Substitutions in a minibinder directed against a MarR family regulator

The target is a MarR family transcriptional regulator from Chloroflexota.

Target sequence: MAQDSIAKTDTQDHIRMWRSFLETHSTVVKYLERRMQEQHSLPLAWWDVLQQLADDPEGRLRMGDLADSVLLTRSGITRLVDRMIVAGLVAREPCPGDRRGYYAVITQLGRDTIEKVGPDHSKDAWEIFLGHITEEEADVLGKVFNRVLTASR

Starting binder sequence: MLSPAERRRRLRRANRWYVRAYRRYLRSRGGEGAFEAALELFLAFFYYFINWFRAYPERFSAFRRRRR

Backbone model:
């Protein structure tokens, strides 16, 4: 009885912790998506693509690399990028030496969109999530994650 | 102190991990590995946001001053 009660308590604490995280993740993502749609009529996935391209020093990524960096299926990313090309935010460029590959390239309009949207998006991310994390907590977590990732190779 | 370019490279890696962890979690929902996948998503989610803050500190500077 006592041993079963202890095990049940540990299991309940475990479940509560992960439920709390999953609820937090869902809440943050839904909030950011809603805010960006309300303020800029921009889907969050489009922002993710633009930021990934802008983070590259040459403003471009192969479609495979982009697919690994955006929360969408590969088929979803192709359709999404095609729509962004129609909107003028992204362009398509052939990959030298790869007749079937192409780069997705951020346009000047895409960069202008980042400059317009970025401050509001950062404010929203700060208010819903980052502003609740101390700088010391962020440093500790970052170091722990780096250590784990390095050791797991 | 990492350079801005090094911080952005780290952010790109953090983003890739987050995407992989999220996809693993979605595939595992209701299954035997769901808890382990949720743990990985938790770690990757925090790691991504911390690195976003560090890669673009100027985007957050106004809000940091208000919290002194």

All structures are computed, and every outcome rests on a predicted interface score, not a measurement.

1. The starting binder, serving as the parent sequence, receives R to K at position 59 and R to E at position 64. Predicted binding is essentially unchanged, and neither substitution is kept. The shorter lysine loses arginine's hydrogen bond to target Q51 and only grazes S122, while E64 lies against target W126 as R64 did. Neither arginine appears essential.

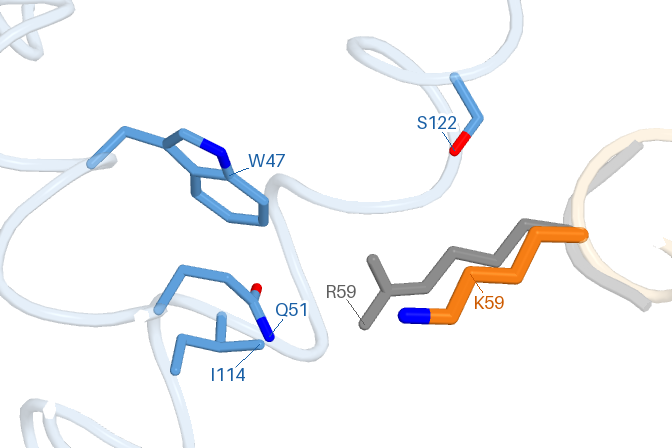
R to K at position 59, with the old side chain in gray, the new one in orange and target W47, Q51, I114 and S122 in blue. Only one of the repeated predictions is pictured each time, with dashes for its possible hydrogen bonds; the text counts only contacts that most of the models share.

2. With Y to V at position 47 and W to D at position 52, the design is predicted to bind far more weakly and is discarded. In the parent sequence, these second-helix aromatics cover separate patches: Y47 meets target F145 and L149, and W52 meets target H121 and A125. The variant cannot be placed reliably on the target. Lost nonpolar surface and the cost of burying a carboxylate are both plausible causes.

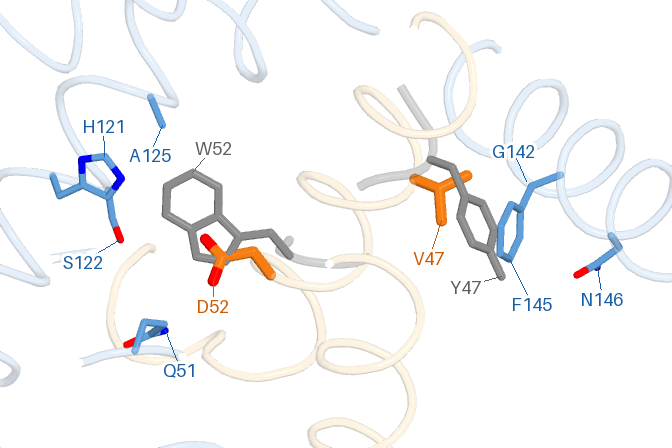
Y to V at position 47 and W to D at position 52, with target H121, A125 and F145.

3. Substituting F to P at position 49 and I to L at position 50 is predicted to destabilize the complex severely, so the parent sequence stands. F49 ordinarily sits among target L32, F129 and L130, with I50 against target L141. No dependable pose emerges for the variant. Proline, which removes the aromatic ring and interrupts helical hydrogen bonding, is the likelier cause, although it is not tested alone.

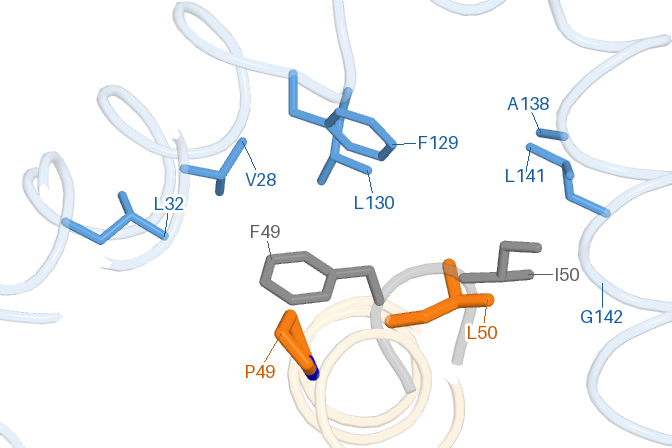
F to P at position 49 and I to L at position 50, with target L32, F129, L130 and L141.

4. The pair A to G at position 38 and L to K at position 39 is neutral by the score and is not adopted. Position 38 makes only marginal contact in either form. Lysine gives up most of leucine's packing against target W18, but binder Y25 now reaches that ring, which may compensate.

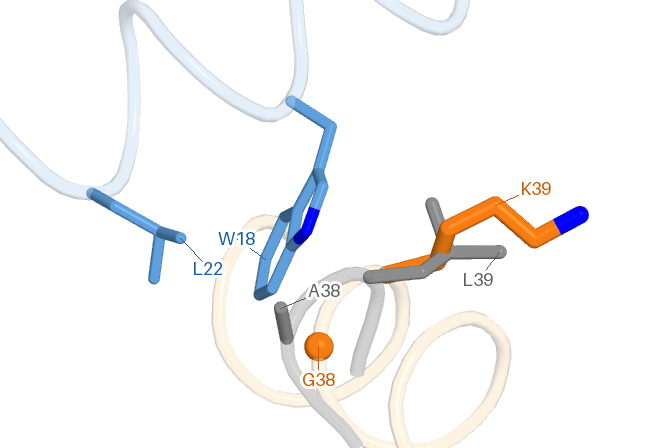
A to G at position 38 and L to K at position 39, beside target W18 and L22.

5. A design carrying R to E at position 54 and F to L at position 63 is predicted to bind about as tightly as the parent sequence, which is retained. R54 only brushes target A138 and E54 has no persistent partner, consistent with a peripheral site that tolerates charge reversal. In the third helix, leucine preserves phenylalanine's contacts with target K123 and W126.

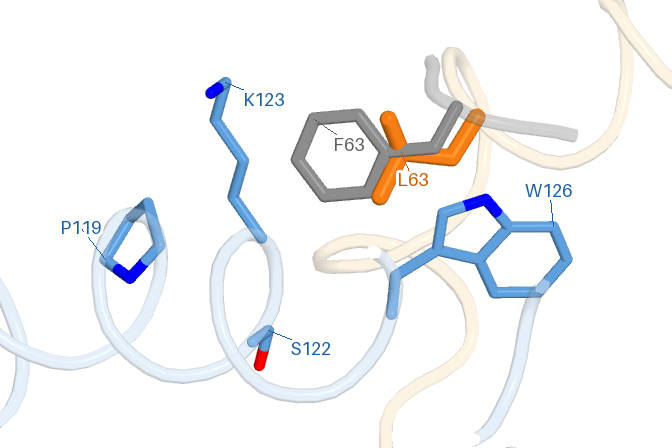
F to L at position 63, with target K123 and W126.

6. Together, F to M at position 42 and F to Y at position 63 are predicted to improve binding, and this design becomes the parent sequence. F42 lies against target W18 and F21, whereas methionine meets M17 and F21, its flexible chain perhaps fitting this nonpolar surface better. Tyrosine keeps the contacts with target K123 and W126 while adding a hydroxyl that may suit a partly exposed site. The gain cannot be assigned to either substitution alone.

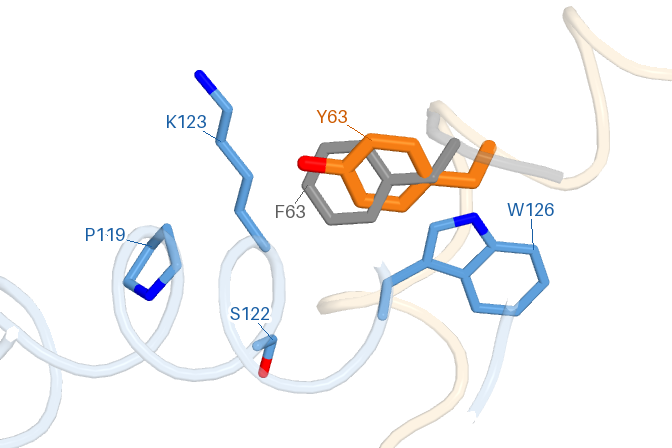
F to Y at position 63, with target K123 and W126.

7. Combining I to M at position 50 with F to L at position 60 gives a design that is far inferior by the score and is dropped. I50 contacts target A138 and L141, but methionine finds no lasting partner here. F60 spans target S122, W126 and L130, of which leucine retains only W126, and binder Y63 also loses its contact with that tryptophan. Thinner packing along both the second and third helices may explain the decline.

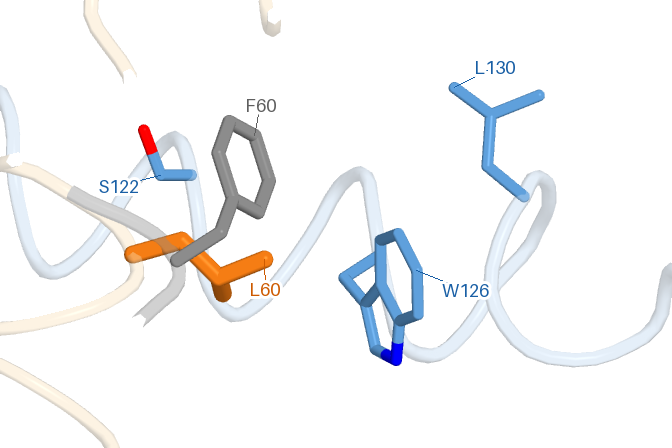
F to L at position 60, with target S122, W126 and L130.

8. The substitutions F to L at position 49 and Y to P at position 63 are predicted to impair binding and are not kept. Leucine still meets target F129 and L130 but falls short of V28 and L32, which the phenyl ring reaches. Proline forfeits the packing against target K123 and W126 and may distort the third helix. Either loss could be responsible.

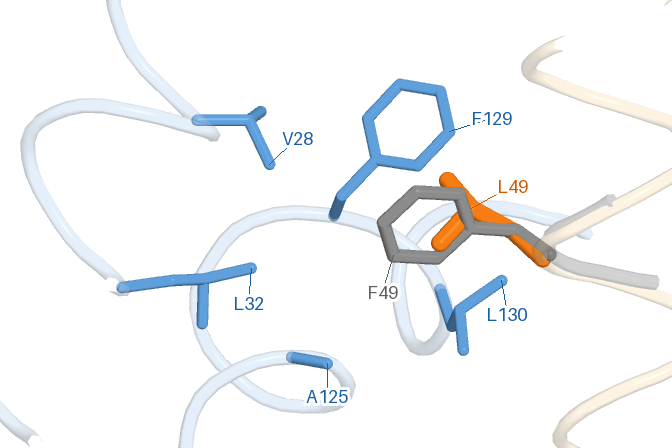
F to L at position 49, with target V28, L32, F129 and L130.

9. When M to F at position 42 accompanies F to L at position 49, the design is predicted to bind much more weakly, and the parent sequence stays. M42 ordinarily contacts target M17 and F21, and F49 bridges target V28, L32, F129 and L130, but the variant yields no trustworthy pose for comparison. Because the starting binder accommodates F42, suspicion falls on the smaller residue at 49, possibly compounded by the loss of methionine.

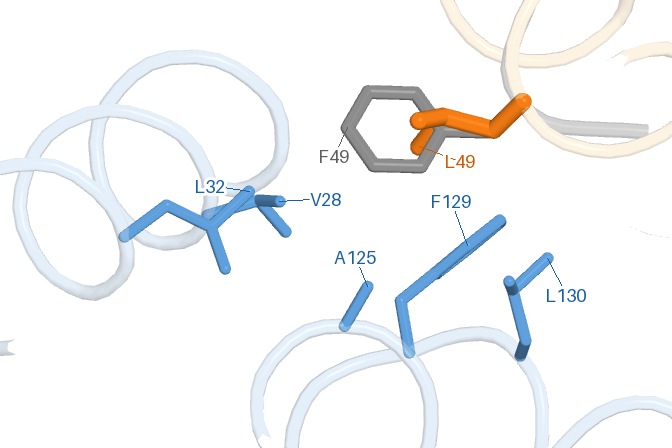
F to L at position 49, among target V28, L32, A125, F129 and L130.

10. Introducing R to W at position 54 and Y to H at position 56 is predicted to destabilize the complex, and both are set aside. Neither residue at 54 engages the target consistently. Y56, in the binder's loop, packs against and hydrogen bonds to target Q51 and D55, whereas the shorter histidine scarcely reaches them. That loss is the more evident explanation.

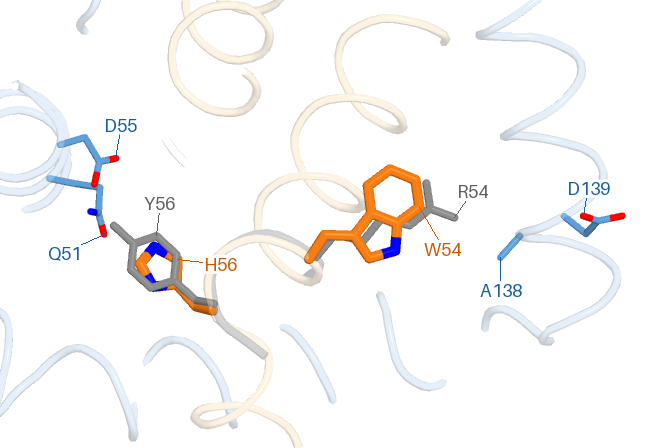
Y to H at position 56 and R to W at position 54, with target Q51, D55, A138 and D139.

11. With L to F at position 11 and I to M at position 50, the design is predicted to bind more tightly and becomes the parent sequence. The contacts do not explain why. In the first helix, F11 grazes target D55 much as leucine did, while M50 trades packing against target A138 and L141 for light contact with L130, I133, A138 and F145. Since methionine is acceptable here, the decline in design 7 more probably reflects leucine at 60.

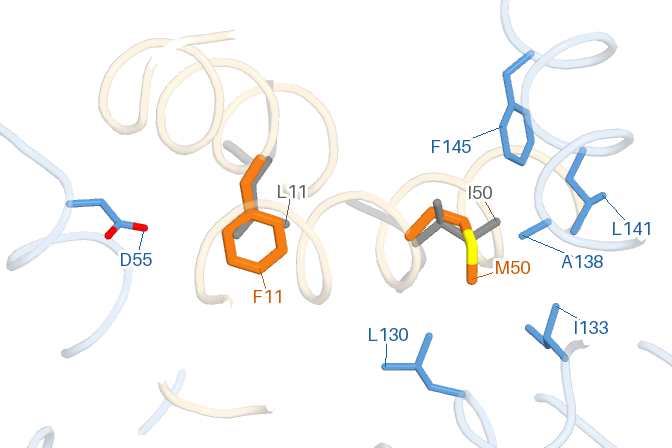
I to M at position 50 and L to F at position 11, with target D55, A138, L141 and F145.

12. Pairing F to L at position 46 with R to W at position 59 leaves predicted binding about the same, and the parent sequence is unchanged. Tryptophan replaces a hydrogen bond to target Q51 with packing against W47, I114, G118 and P119. Leucine retains target F129, L141 and F145 but loses I133. A gain at one site may be cancelling a loss at the other.

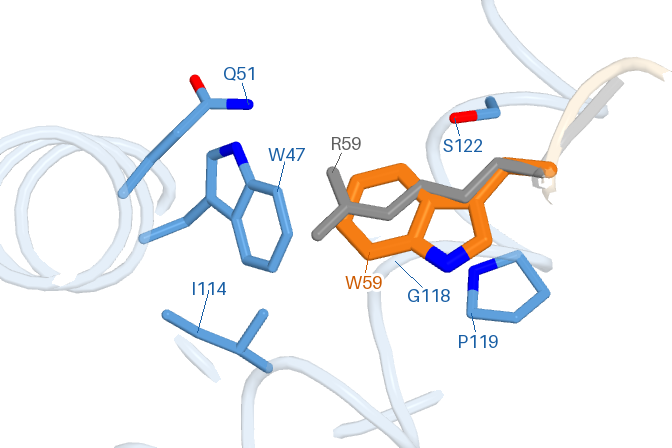
R to W at position 59, with target W47, Q51, I114, G118 and P119.

13. The combination of A to V at position 38 and R to W at position 59 is superior by the score and is carried forward as the parent sequence. Valine packs against target W18 and L22, where alanine offers little contact. The broad indole of W59 again covers target W47, I114, G118 and P119. This added nonpolar packing apparently outweighs the hydrogen bonds to target Q51 lost at binder positions 59 and 56. The advantage over design 12 could come from V38, from retaining F46, or from both.

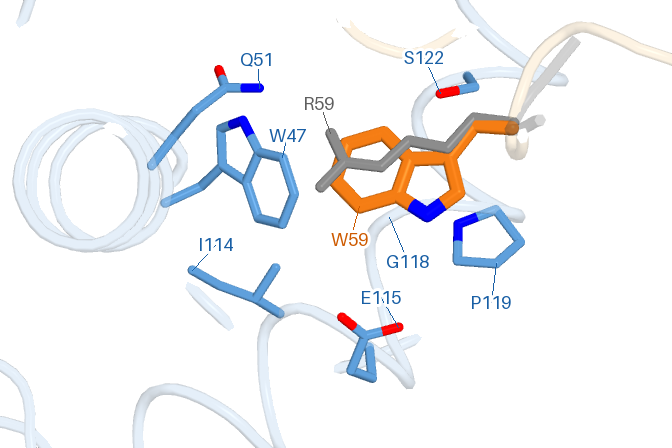
R to W at position 59, beside target W47, I114, E115, G118 and P119.

14. Substituting F to L at position 49 and R to L at position 64 is predicted to impair binding, so neither is retained. L49 holds target F129 and L130 but loses L32, and neighboring binder F45 and F53 also shed contacts. L64 merely skims target W126, where arginine has no regular contact. Every design with leucine at 49 has declined, whatever its companion substitution, which suggests that this site needs the reach of phenylalanine.

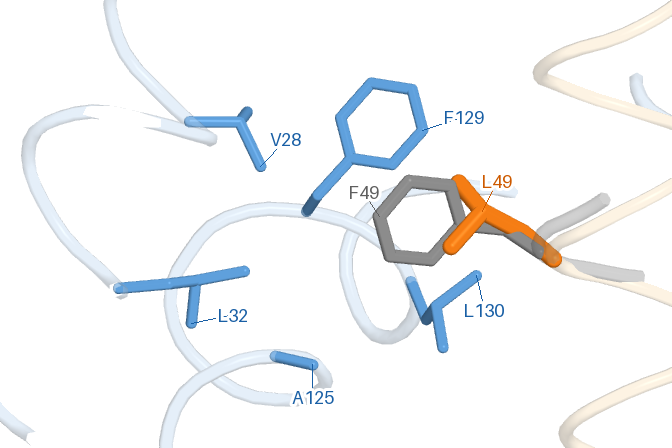
F to L at position 49, shown with target V28, L32, F129 and L130.

15. A design with Y to H at position 22 and L to F at position 41 is level with the parent sequence by the score and does not replace it. Histidine keeps tyrosine's contact with target L71 but loses H25. The larger F41 extends from target F21 to L22 and H25, so coverage of that histidine seems to pass from one binder helix to another without net benefit.

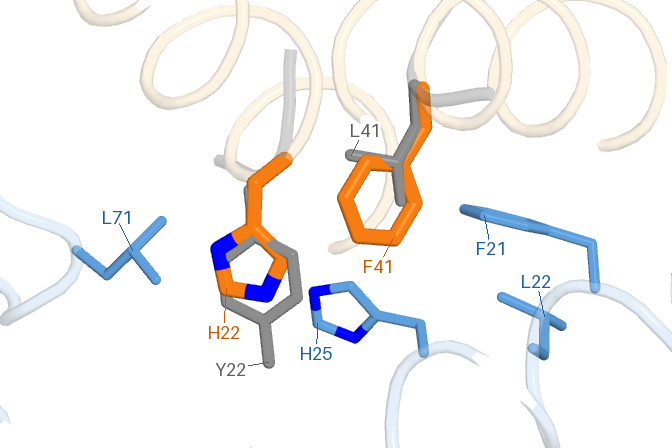
L to F at position 41 and Y to H at position 22, with target F21, L22, H25 and L71.

16. Together, F to V at position 45 and F to W at position 60 are predicted to destabilize the complex greatly and are rejected. F45 bridges target F21, H25, V28 and F129, whereas valine reaches only F21, and binder F46 and Y47 lose contacts too. W60 keeps target S122 and L130 and adds W126. A cavity at 45 is therefore the likelier cause, although crowding by tryptophan cannot be excluded.

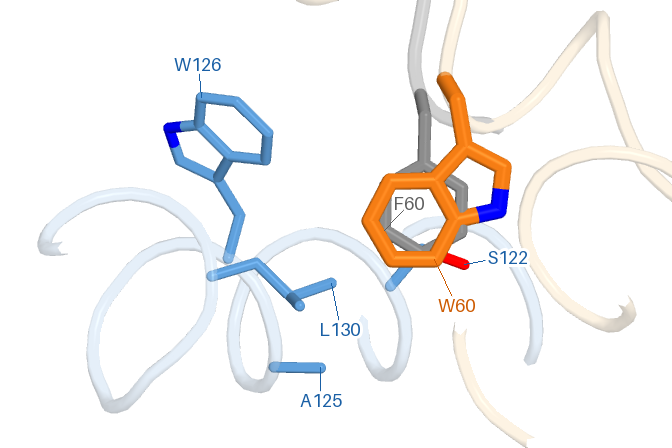
F to W at position 60, with target S122, A125, W126 and L130.

The best overall is design 13, which is predicted to bind far more tightly than the starting binder and has a confidently modelled interface. It carries F11, V38, M42, M50, W59 and Y63.

Final binder sequence: MLSPAERRRRFRRANRWYVRAYRRYLRSRGGEGAFEAVLELMLAFFYYFMNWFRAYPEWFSAYRRRRR

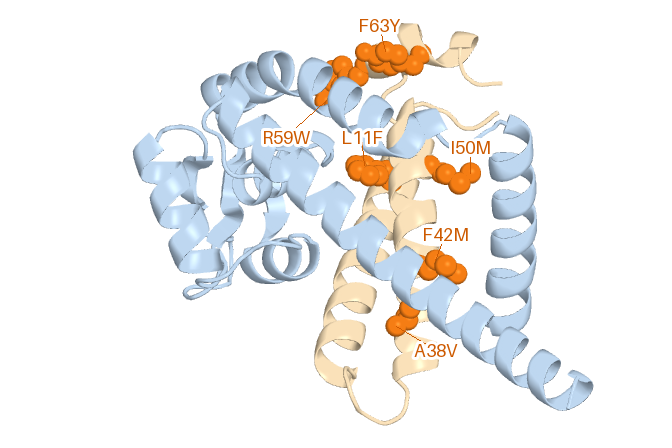
The final complex, with the target in pale blue, the binder in pale orange and side chains that differ from the start as orange spheres.

The predictions favor a binder whose second helix presents large nonpolar side chains to the target's hydrophobic helical face. Binder F45 and F49 appear central, together linking target F21, H25, V28 and L32 with F129 and L130. Aromatic F46, Y47 and W52 extend this surface. Aliphatic residues suit its margins, with V38 against target W18 and L22, M42 against target M17 and F21, and M50, in the final model, against target A138, L141 and F145.

In the third helix, the favored residues are aromatic: W59 on the patch around target W47 and I114, F60 on target S122 and L130, and Y63 on target K123 and W126. At the polar edge, binder Y56 hydrogen bonds to target D55, while F11 rests against target Q51 and D55. Binder R12, N15, Y18 and R23 supply further modelled hydrogen bonds but are never varied.

Because the substitutions come in pairs, individual preferences remain inferences. With that limit, the predictions argue against shrinking the rings at binder positions 45, 49, 56 and 60, replacing Y47 and W52 together with small or charged residues, and placing proline in an interface helix. Charge reversals at peripheral positions 54 and 64 show no predicted benefit.